# An antibody Fv against bacterial chorismate mutase

The target was a bacterial chorismate mutase, the enzyme that converts chorismate to prephenate. The binding site combined a short loop with a helical surface rich in charged side chains.

Target sequence: MTEENPLLALRDKISALDEKLLALLAERRGLAVEVGKAKLASHRPVRDIDRERDLLERLMTIGKRHNLDAHYITRLFQLIIEDSVLTSKPCCSSI

Starting Fv: VH: QVQLLESGAELARPGASVKLSCKASGYTFTEYSIQWVRQRPGQGLEWIGAINPYDGDTRYSQKFKGKATLTADTSSSTASMQLSSLASEDSAVYYCARIYFEYDYWGQGTSVTVSS VL: DIQMTQSPSSLSASLGGKVTITCKANQDILVFLAWYQHKPGKGPRLLIYYASILQSGISSRFSGSGSGRDYSFSISNLEPEDAATYYCLQLFKRHLTFGGGTKLEIK

Computed backbone of the complex, before any changes:
């Protein structure tokens, strides 16, 4: 009746975090859609690579404080940012 | 497809000014900054500065402050660099470039020759 | 401005060999570093961005690594077309700085 298998407990904790991570990514994607609508309404360009670079610099700084590898953060957020750019473009969405 | 087409070769006298142009096509001009780079004969690549065409924000290498002036005209999708007070050390090939992750594109280079 | 120290300034190597080029920044640049190949009469060609990501269409014989202030670039199984000058470029905080360049000769 003891919890003598710490591996199973750790796997359960990771799975719970993965669900939270996916929920946060979904929320972030929803905000990207709203940003795209605001940009269209204000005639701003869909993509602003100077702001994207500023964001990546901030994220890598945050990642360093959390002992996350800069190469990992770069690869992860390249995927996330490209998804956000695609979902914020009016021509690629019927919404 | 993305192209950066630079203006033709320039021959100038010492003390004069020249204006180099870089016409962008194949993408939304206001989304990406334009970088300017030079290479003097027998020397390495040197960054001059960059301009954001959306808001006109400029960044310059300390070496080129007062030498180079960057502008952009969104109606013609053209970035320009004016070089002032030309001297022999300004003789070089000048590139414009769009640099962002895998989206890396360079103009063909413009030769500037300063001679008496 | 951030300073980049690239070493060596030149080197000569044999076909099929391996070379390594280094760049050191005078401050942390958080992997905001690219590697370029430059041949006479052509514009610079991007090989690697963000220190380690290989550009599409570039041979896997090219590789990059490093973080913080210290970065490395390697070419394995050298071919005649690899004769060129190679540059690191830091892109941190919207200011760019090239390394001094490394001229590679294939003997």
């Amino acid at each position: 009746m003891t919890e003598e298998n710490p591996l199973l407990a750790l796997r359960d904790k990771i799975s719970a975090l993965d669900e939270k991570l996916l929920a946060l990514l979904a929320e972030r994607r929803g905000l990207a859609v709203e940003v795209g609508k605001a940009k269209l309404a204000s005639h701003r360009p869909v993509r602003d690579i100077d702001r994207e670079r500023d964001l990546l610099e901030r994220l890598m700084t945050i990642g360093k404080r959390h002992n996350l590898d800069a190469h990992y953060i770069t690869r992860l957020f390249q995927l996330i940012i490209e998804d956000s750019v695609l979902t914020s473009k009016p021509c690629c969405s019927s919404i | 497809q993305v192209q950066l087409l630079e203006s033709g070769a320039e021959l100038a006298r010492p003390g004069a000014s020249v204006k180099l142009s870089c016409k962008a096509s194949g993408y939304t001009f206001t989304e990406y900054s334009i970088q300017w780079v030079r290479q003097r004969p027998g020397q390495g690549l040197e960054w001059i500065g960059a301009i954001n065409p959306y808001d006109g924000d400029t960044r310059y290498s300390q070496k080129f402050k007062g030498k180079a002036t960057l502008t952009a005209d969104t109606s013609s999708s053209t970035a320009s660099m004016q070089l002032s007070s030309l001297a022999s050390e300004d003789s070089a090939v000048y590139y414009c470039a769009r640099i962002y992750f895998e989206y890396d594109y360079w103009g063909q280079g413009t030769s500037v020759t300063v001679s008496s | 401005d951030i300073q980049m120290t690239q070493s060596p300034s030149s080197l000569s190597a044999s076909l099929g060999g391996k070379v390594t080029i280094t760049c050191k920044a005078n401050q942390d640049i958080l992997v905001f570093l690219a590697w370029y190949q430059h041949k006479p009469g052509k514009g610079p060609r991007l090989l690697i961005y963000y220190a380690s990501i290989l550009q599409s269409g570039i041979s896997s014989r090219f590789s990059g690594s490093g973080s913080g202030r210290d970065y490395s670039f390697s070419i394995s199984n050298l071919e005649p077309e690899d004769a060129a000058t190679y540059y690191c470029l830091q892109l941190f905080k919207r200011h760019l700085t090239f390394g001094g360049g490394t001229k590679l000769e294939i003997k």

Every structure and binding effect described here was computed, not measured. Numbering runs sequentially along each chain, without an antibody numbering scheme. Binder residues are marked heavy or light, and each design was compared with the parent sequence, the best one up to that point.

## Light-chain loops against the helices

Benchmarked against the starting sequence, light L30Y/F92T ranked higher for predicted binding. In CDR-L1, light Tyr30 kept the leucine's packing on target Met60 and added a hydrogen bond to target Thr61. In CDR-L3, light Thr92 only grazed target Glu57, where the phenylalanine had packed. Light Tyr50 also gained contact with target Gln78. The new hydrogen bond may have helped, but the mutations were not tested separately. Both were carried forward.

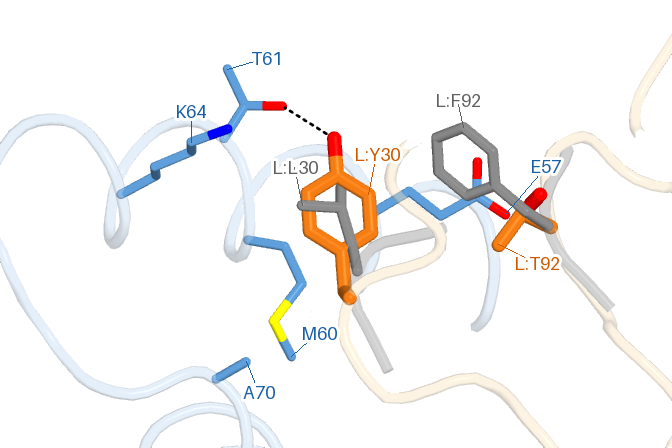
Light L30Y/F92T near target Glu57, Met60 and Thr61, with old side chains in gray, new ones in orange and target residues in blue. Dashes in these pictures mark polar contacts in a single prediction; only those that persist from model to model count as bonds in the text.

For light V31W versus the parent sequence, the predicted advantage lay heavily with the parent. Light Val31, in CDR-L1, had packed against target Ala70, His71 and Thr74. The variant could not be placed reliably on the target, so its contacts are unknown, though an indole ring may simply be too large for this spot.

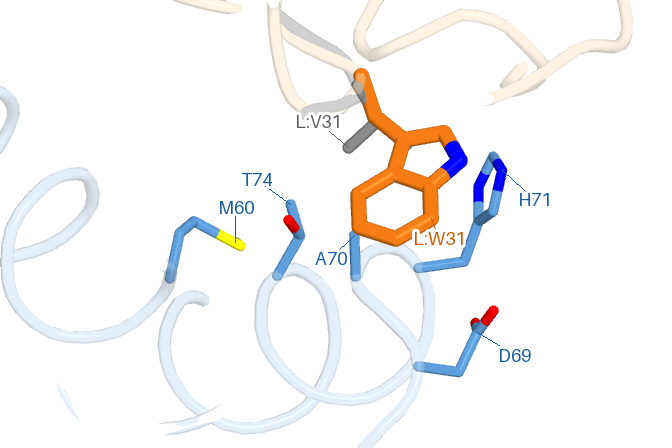
Light V31W, overlaid on the parent's pose, near target Ala70, His71 and Thr74.

The mutation light Y50N greatly improved predicted binding and was kept. This CDR-L2 tyrosine had lain against target Thr74 and Gln78, whereas the asparagine hydrogen-bonded to Gln78. Heavy Phe101 gained packing on target Arg53, Leu56 and Gln78, while hydrogen bonds from the heavy Ile99 backbone to target Arg53 and from heavy Glu102 to target Gln78 disappeared. A small amide plausibly suited the glutamine and left room for CDR-H3 to settle.

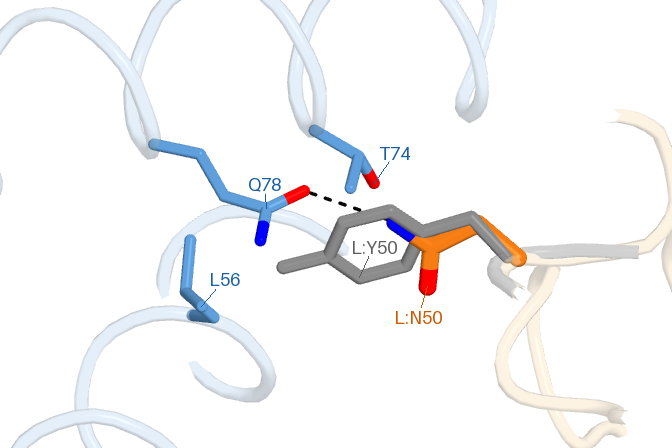
Light Y50N with target Leu56, Thr74 and Gln78.

Set against the new parent sequence, light V31T/A51V ranked lower for predicted binding. Light Thr31 still packed on target Ala70 and His71 and now hydrogen-bonded to target Thr74. In CDR-L2, light Val51 pressed on target His71, which the alanine had hardly reached. Heavy Phe101, however, lost its packing on target Arg53. The added contacts brought no net benefit, and the cost could not be assigned to either mutation.

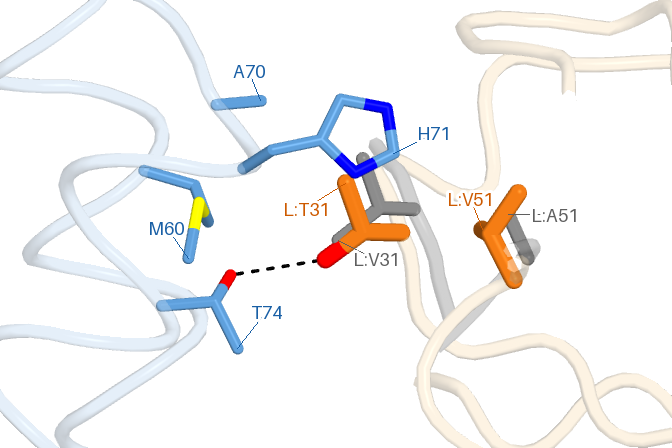
Light V31T/A51V beside target Ala70, His71 and Thr74.

## Charged partners and the heavy-chain loops

Between heavy Y103K/light L91E and the parent sequence, the predicted advantage went to the variant. In CDR-H3, heavy Tyr103 had only brushed target Glu82; the lysine formed a salt bridge with it, despite lying near the like-charged target Arg47. In CDR-L3, light Glu91 kept its backbone hydrogen bond to target Arg53 and replaced the leucine's packing with a salt bridge.

Elsewhere, heavy Arg59 paired with target Asp50, heavy Ile99 regained its backbone bond, and light Tyr30 reached target Glu57, while heavy Phe101 lost contact with target Arg53 and Gln78. Charge complementarity probably drove the gain, though neither mutation was tested alone. This design became the parent sequence.

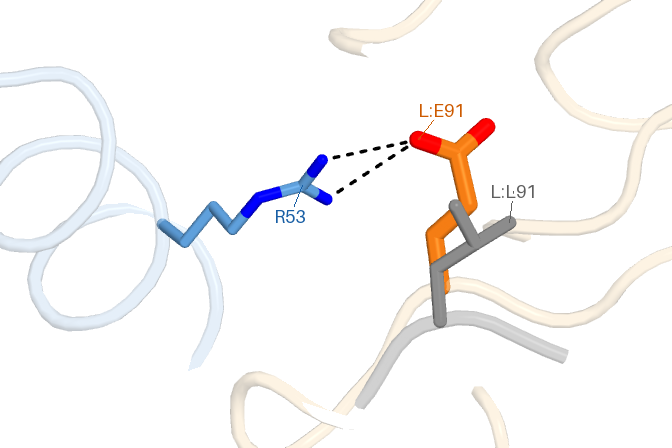
Light L91E next to target Arg53.

The mutation heavy Y100T sharply weakened predicted binding. Heavy Tyr100, in CDR-H3, had packed across target Ile49, Glu52 and Arg53 and hydrogen-bonded to Glu52. Threonine retained only the Ile49 contact, and the bridge from heavy Lys103 to target Glu82 was also lost. A short side chain apparently could not stand in for the ring and its far-reaching hydroxyl.

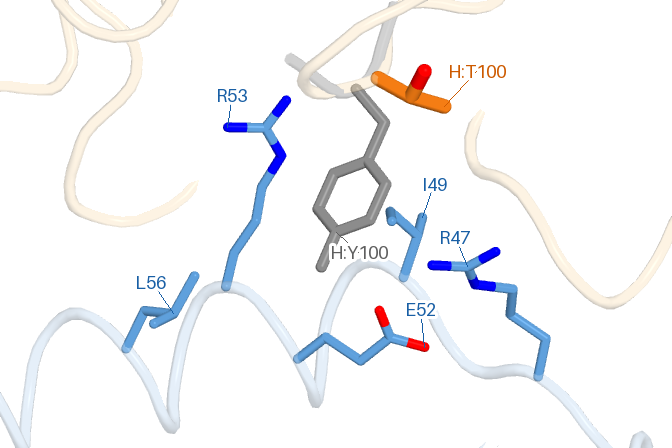
Heavy Y100T with target Ile49, Glu52 and Arg53.

Benchmarked against the parent sequence, heavy T30N ranked about equally for predicted binding and was not adopted. Both side chains at this CDR-H1 position rested on Pro45 in the target's loop, suggesting that either small polar residue could serve.

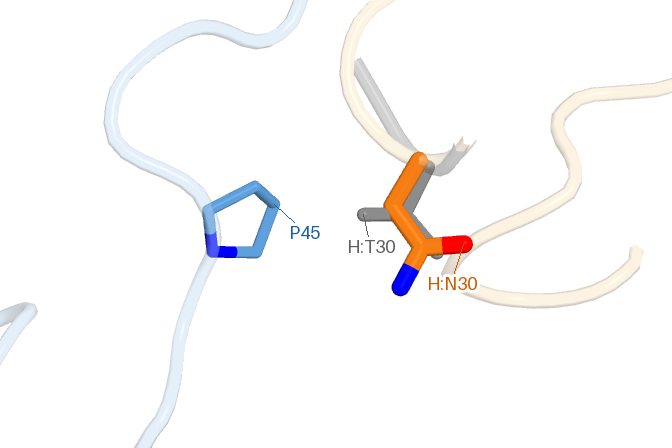
Heavy T30N beside target Pro45.

For heavy Y100N versus the parent sequence, the prediction favored the parent. Like threonine, asparagine kept target Ile49 but gave up Glu52 and Arg53. The heavy Lys103 salt bridge broke again, although light Arg94 gained one with target Asp50. The repeated loss suggested that the tyrosine also helped to position its loop.

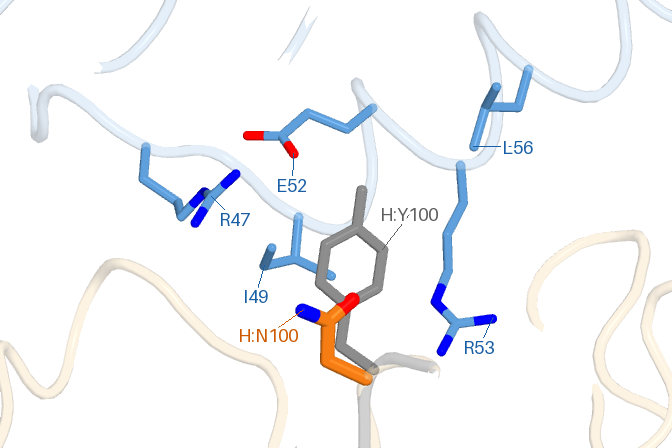
Heavy Y100N with target Ile49, Glu52 and Arg53.

The mutations heavy E31Y/light F32K left predicted binding much weaker. Heavy Glu31, in CDR-H1, had hydrogen-bonded to the backbone of target Arg47 and made a main-chain bond with target Ile49; tyrosine merely packed on target Val46 and Arg47. In CDR-L1, light Phe32 had covered target Glu57, Met60 and Thr74, whereas lysine offered only a hydrogen bond to Thr74. A new salt bridge from light Lys93 to target Glu57 did not compensate. Either the lost backbone bonds or the lost aromatic packing could have been responsible.

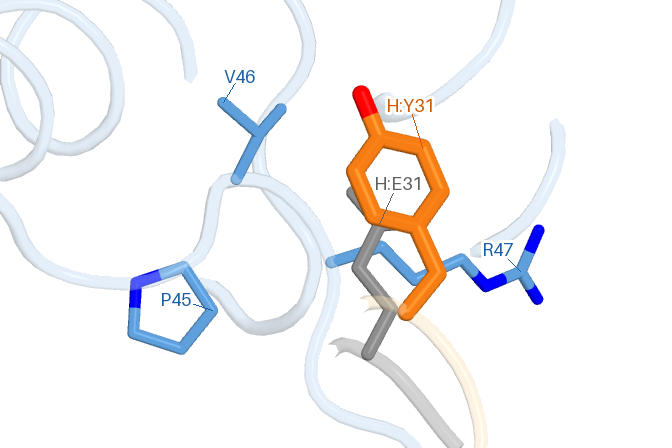
Heavy E31Y near target Pro45, Val46 and Arg47.

Compared with the parent sequence, heavy S33A/Y100D ranked lower for predicted binding. Alanine removed the CDR-H1 hydrogen bond from heavy Ser33 to target Asp50. Heavy Asp100 packed only on target Ile49, and the heavy Lys103 bridge was again absent. Heavy Asp57 also came close to the like-charged target Asp50. The contacts did not explain why this pair cost less than Y100T alone.

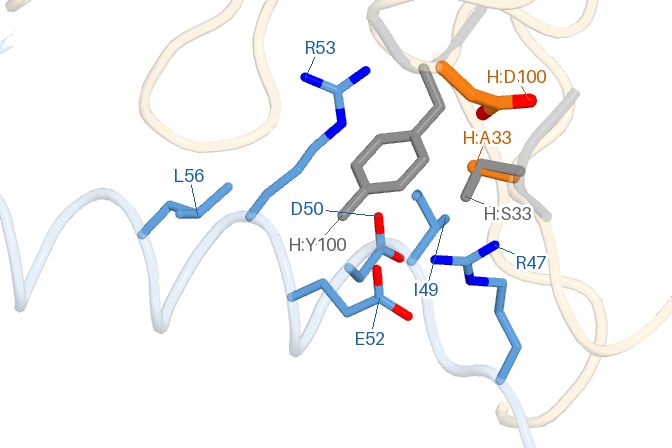
Heavy S33A/Y100D with target Ile49, Asp50, Glu52 and Arg53.

## CDR-L1, CDR-L3 and their heavy-chain partners

Between light D28Y/E91L and the parent sequence, the predicted advantage lay with the parent. In CDR-L1, light Asp28 had formed a salt bridge with target Lys64, on which tyrosine could only pack. Restoring leucine at light 91 lost both the salt bridge and the backbone bond to target Arg53. The result was consistent with these basic residues preferring acidic partners, without showing which mattered more.

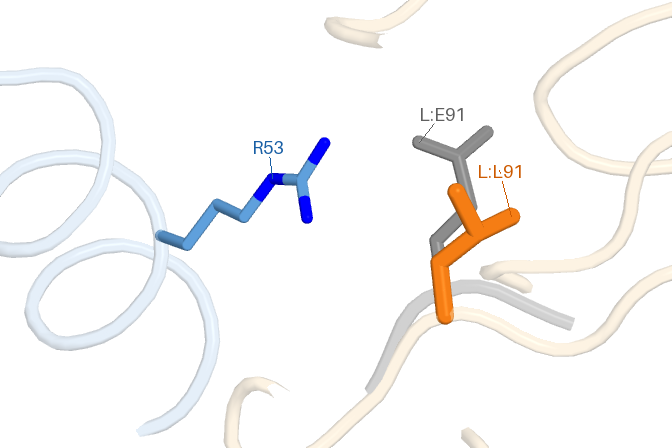
Light E91L next to target Arg53.

The mutation light V31I weakened predicted binding. Isoleucine packed on the same target residues as valine, Ala70, His71 and Thr74, so the contacts alone gave no explanation. The fit may have been too snug for an extra carbon.

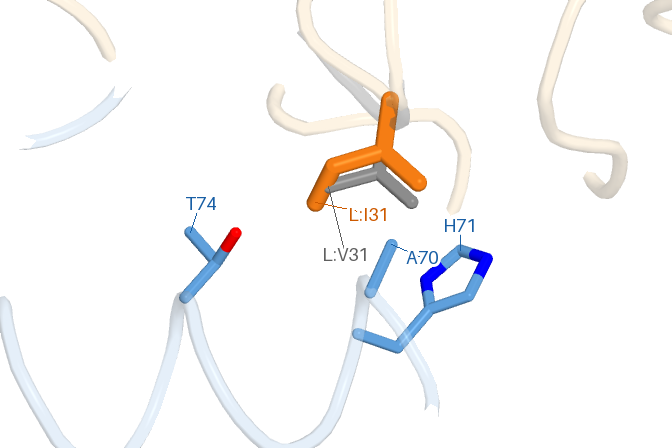
Light V31I against target Ala70, His71 and Thr74.

Benchmarked against the parent sequence, heavy F101L/light F32L ranked far lower for predicted binding. In CDR-H3, heavy residue 101 shifted its packing from target Leu56 to Gln78. Light Leu32 kept target Glu57 but lost Met60 and Thr74. Hydrogen bonds gained by heavy Glu102 and light Ser52 did not make up the difference. Leucine preserved hydrophobicity, so the breadth of one or both rings probably mattered.

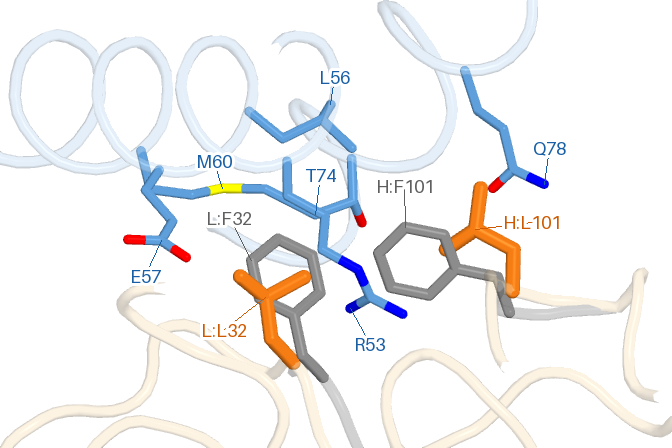
Heavy F101L/light F32L with target Leu56, Glu57, Met60, Thr74 and Gln78.

For heavy E31Q/S33N versus the parent sequence, the parent held the predicted advantage. Heavy Gln31 still packed on target Arg47 but lost the hydrogen bonds to the backbone of target Arg47 and Ile49. Heavy Asn33 kept the bond to target Asp50 and added packing on Ile49. Heavy Thr30 left target Pro45, and heavy Asp57 approached target Asp50. A loosened hold on the target's loop was a plausible cause, though either mutation could have contributed.

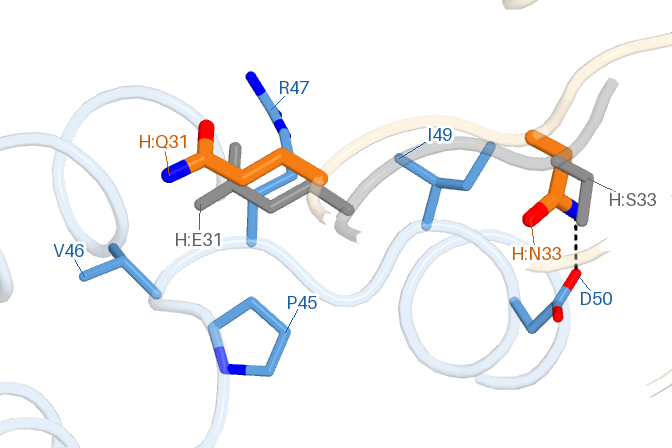
Heavy E31Q/S33N near target Pro45, Arg47, Ile49 and Asp50.

The mutation light V31N greatly weakened predicted binding. Asparagine made only glancing contact with target Ala70 and His71 and lost Thr74. The backbone hydrogen bond from light Gly66, in the framework, to target His71 also vanished, while heavy Glu31 gained a salt bridge to target Lys89. Together with the other substitutions here, this suggested that the patch favored both valine's size and its nonpolar character.

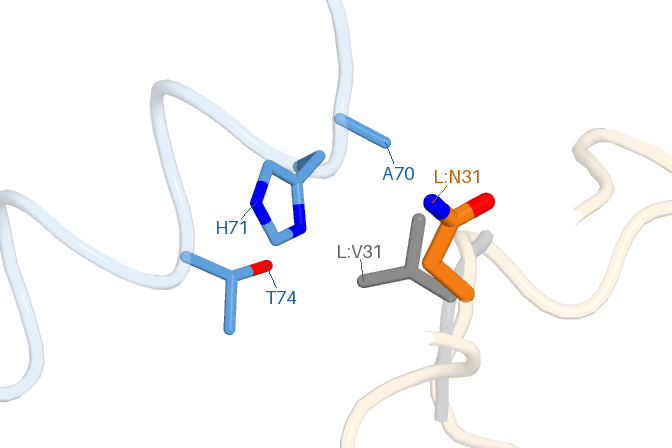
Light V31N beside target Ala70, His71 and Thr74.

Set against the parent sequence, light K93R ranked about equally for predicted binding and was not kept. This CDR-L3 residue hydrogen-bonded to target Glu57 through its backbone in both designs, which probably explained why exchanging one basic side chain for another mattered little.

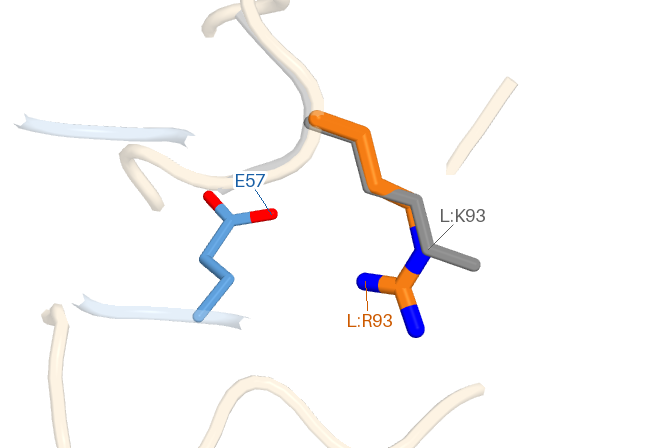
Light K93R next to target Glu57.

## The interface as a whole

The best design carried heavy Y103K and light L30Y/Y50N/L91E/F92T. Its predicted binding was far better than that of the starting Fv, and its interface was modelled with confidence.

Final Fv: VH: QVQLLESGAELARPGASVKLSCKASGYTFTEYSIQWVRQRPGQGLEWIGAINPYDGDTRYSQKFKGKATLTADTSSSTASMQLSSLASEDSAVYYCARIYFEKDYWGQGTSVTVSS VL: DIQMTQSPSSLSASLGGKVTITCKANQDIYVFLAWYQHKPGKGPRLLIYNASILQSGISSRFSGSGSGRDYSFSISNLEPEDAATYYCLQETKRHLTFGGGTKLEIK

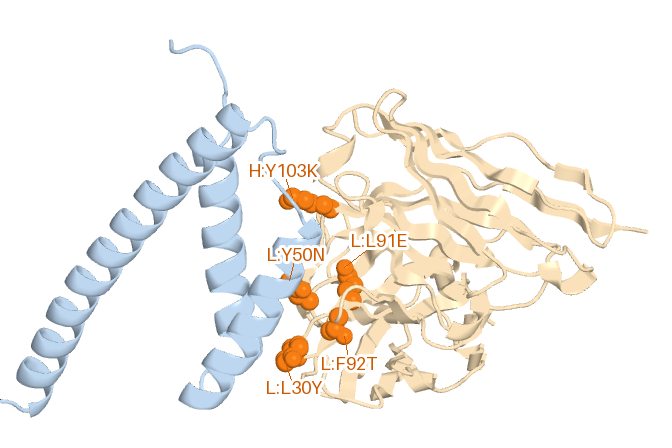
The final complex, with the target in pale blue, the binder in pale orange and side chains that differ from the start as orange spheres.

The predictions favored tyrosine at heavy 100, spanning target Ile49, Glu52 and Arg53; valine at light 31, against target Ala70, His71 and Thr74; and a small amide at light 50, facing target Gln78. These preferences rested on single mutations.

Paired mutations gave less specific support to aromatic rings at light 30, light 32 and heavy 101, over target Leu56, Glu57 and Met60. The same held for opposite charges: light Glu91 for target Arg53, light Asp28 for target Lys64 and heavy Lys103 for target Glu82. Heavy Glu31 and Ser33 appeared worth keeping for their hydrogen bonds to the target's backbone and Asp50, respectively. Heavy 30 and light 93 each tolerated a conservative exchange.

The predictions argued against shortening heavy Tyr100, enlarging light Val31 or making it polar, replacing both interface phenylalanines with leucine, and trading salt bridges for neutral packing.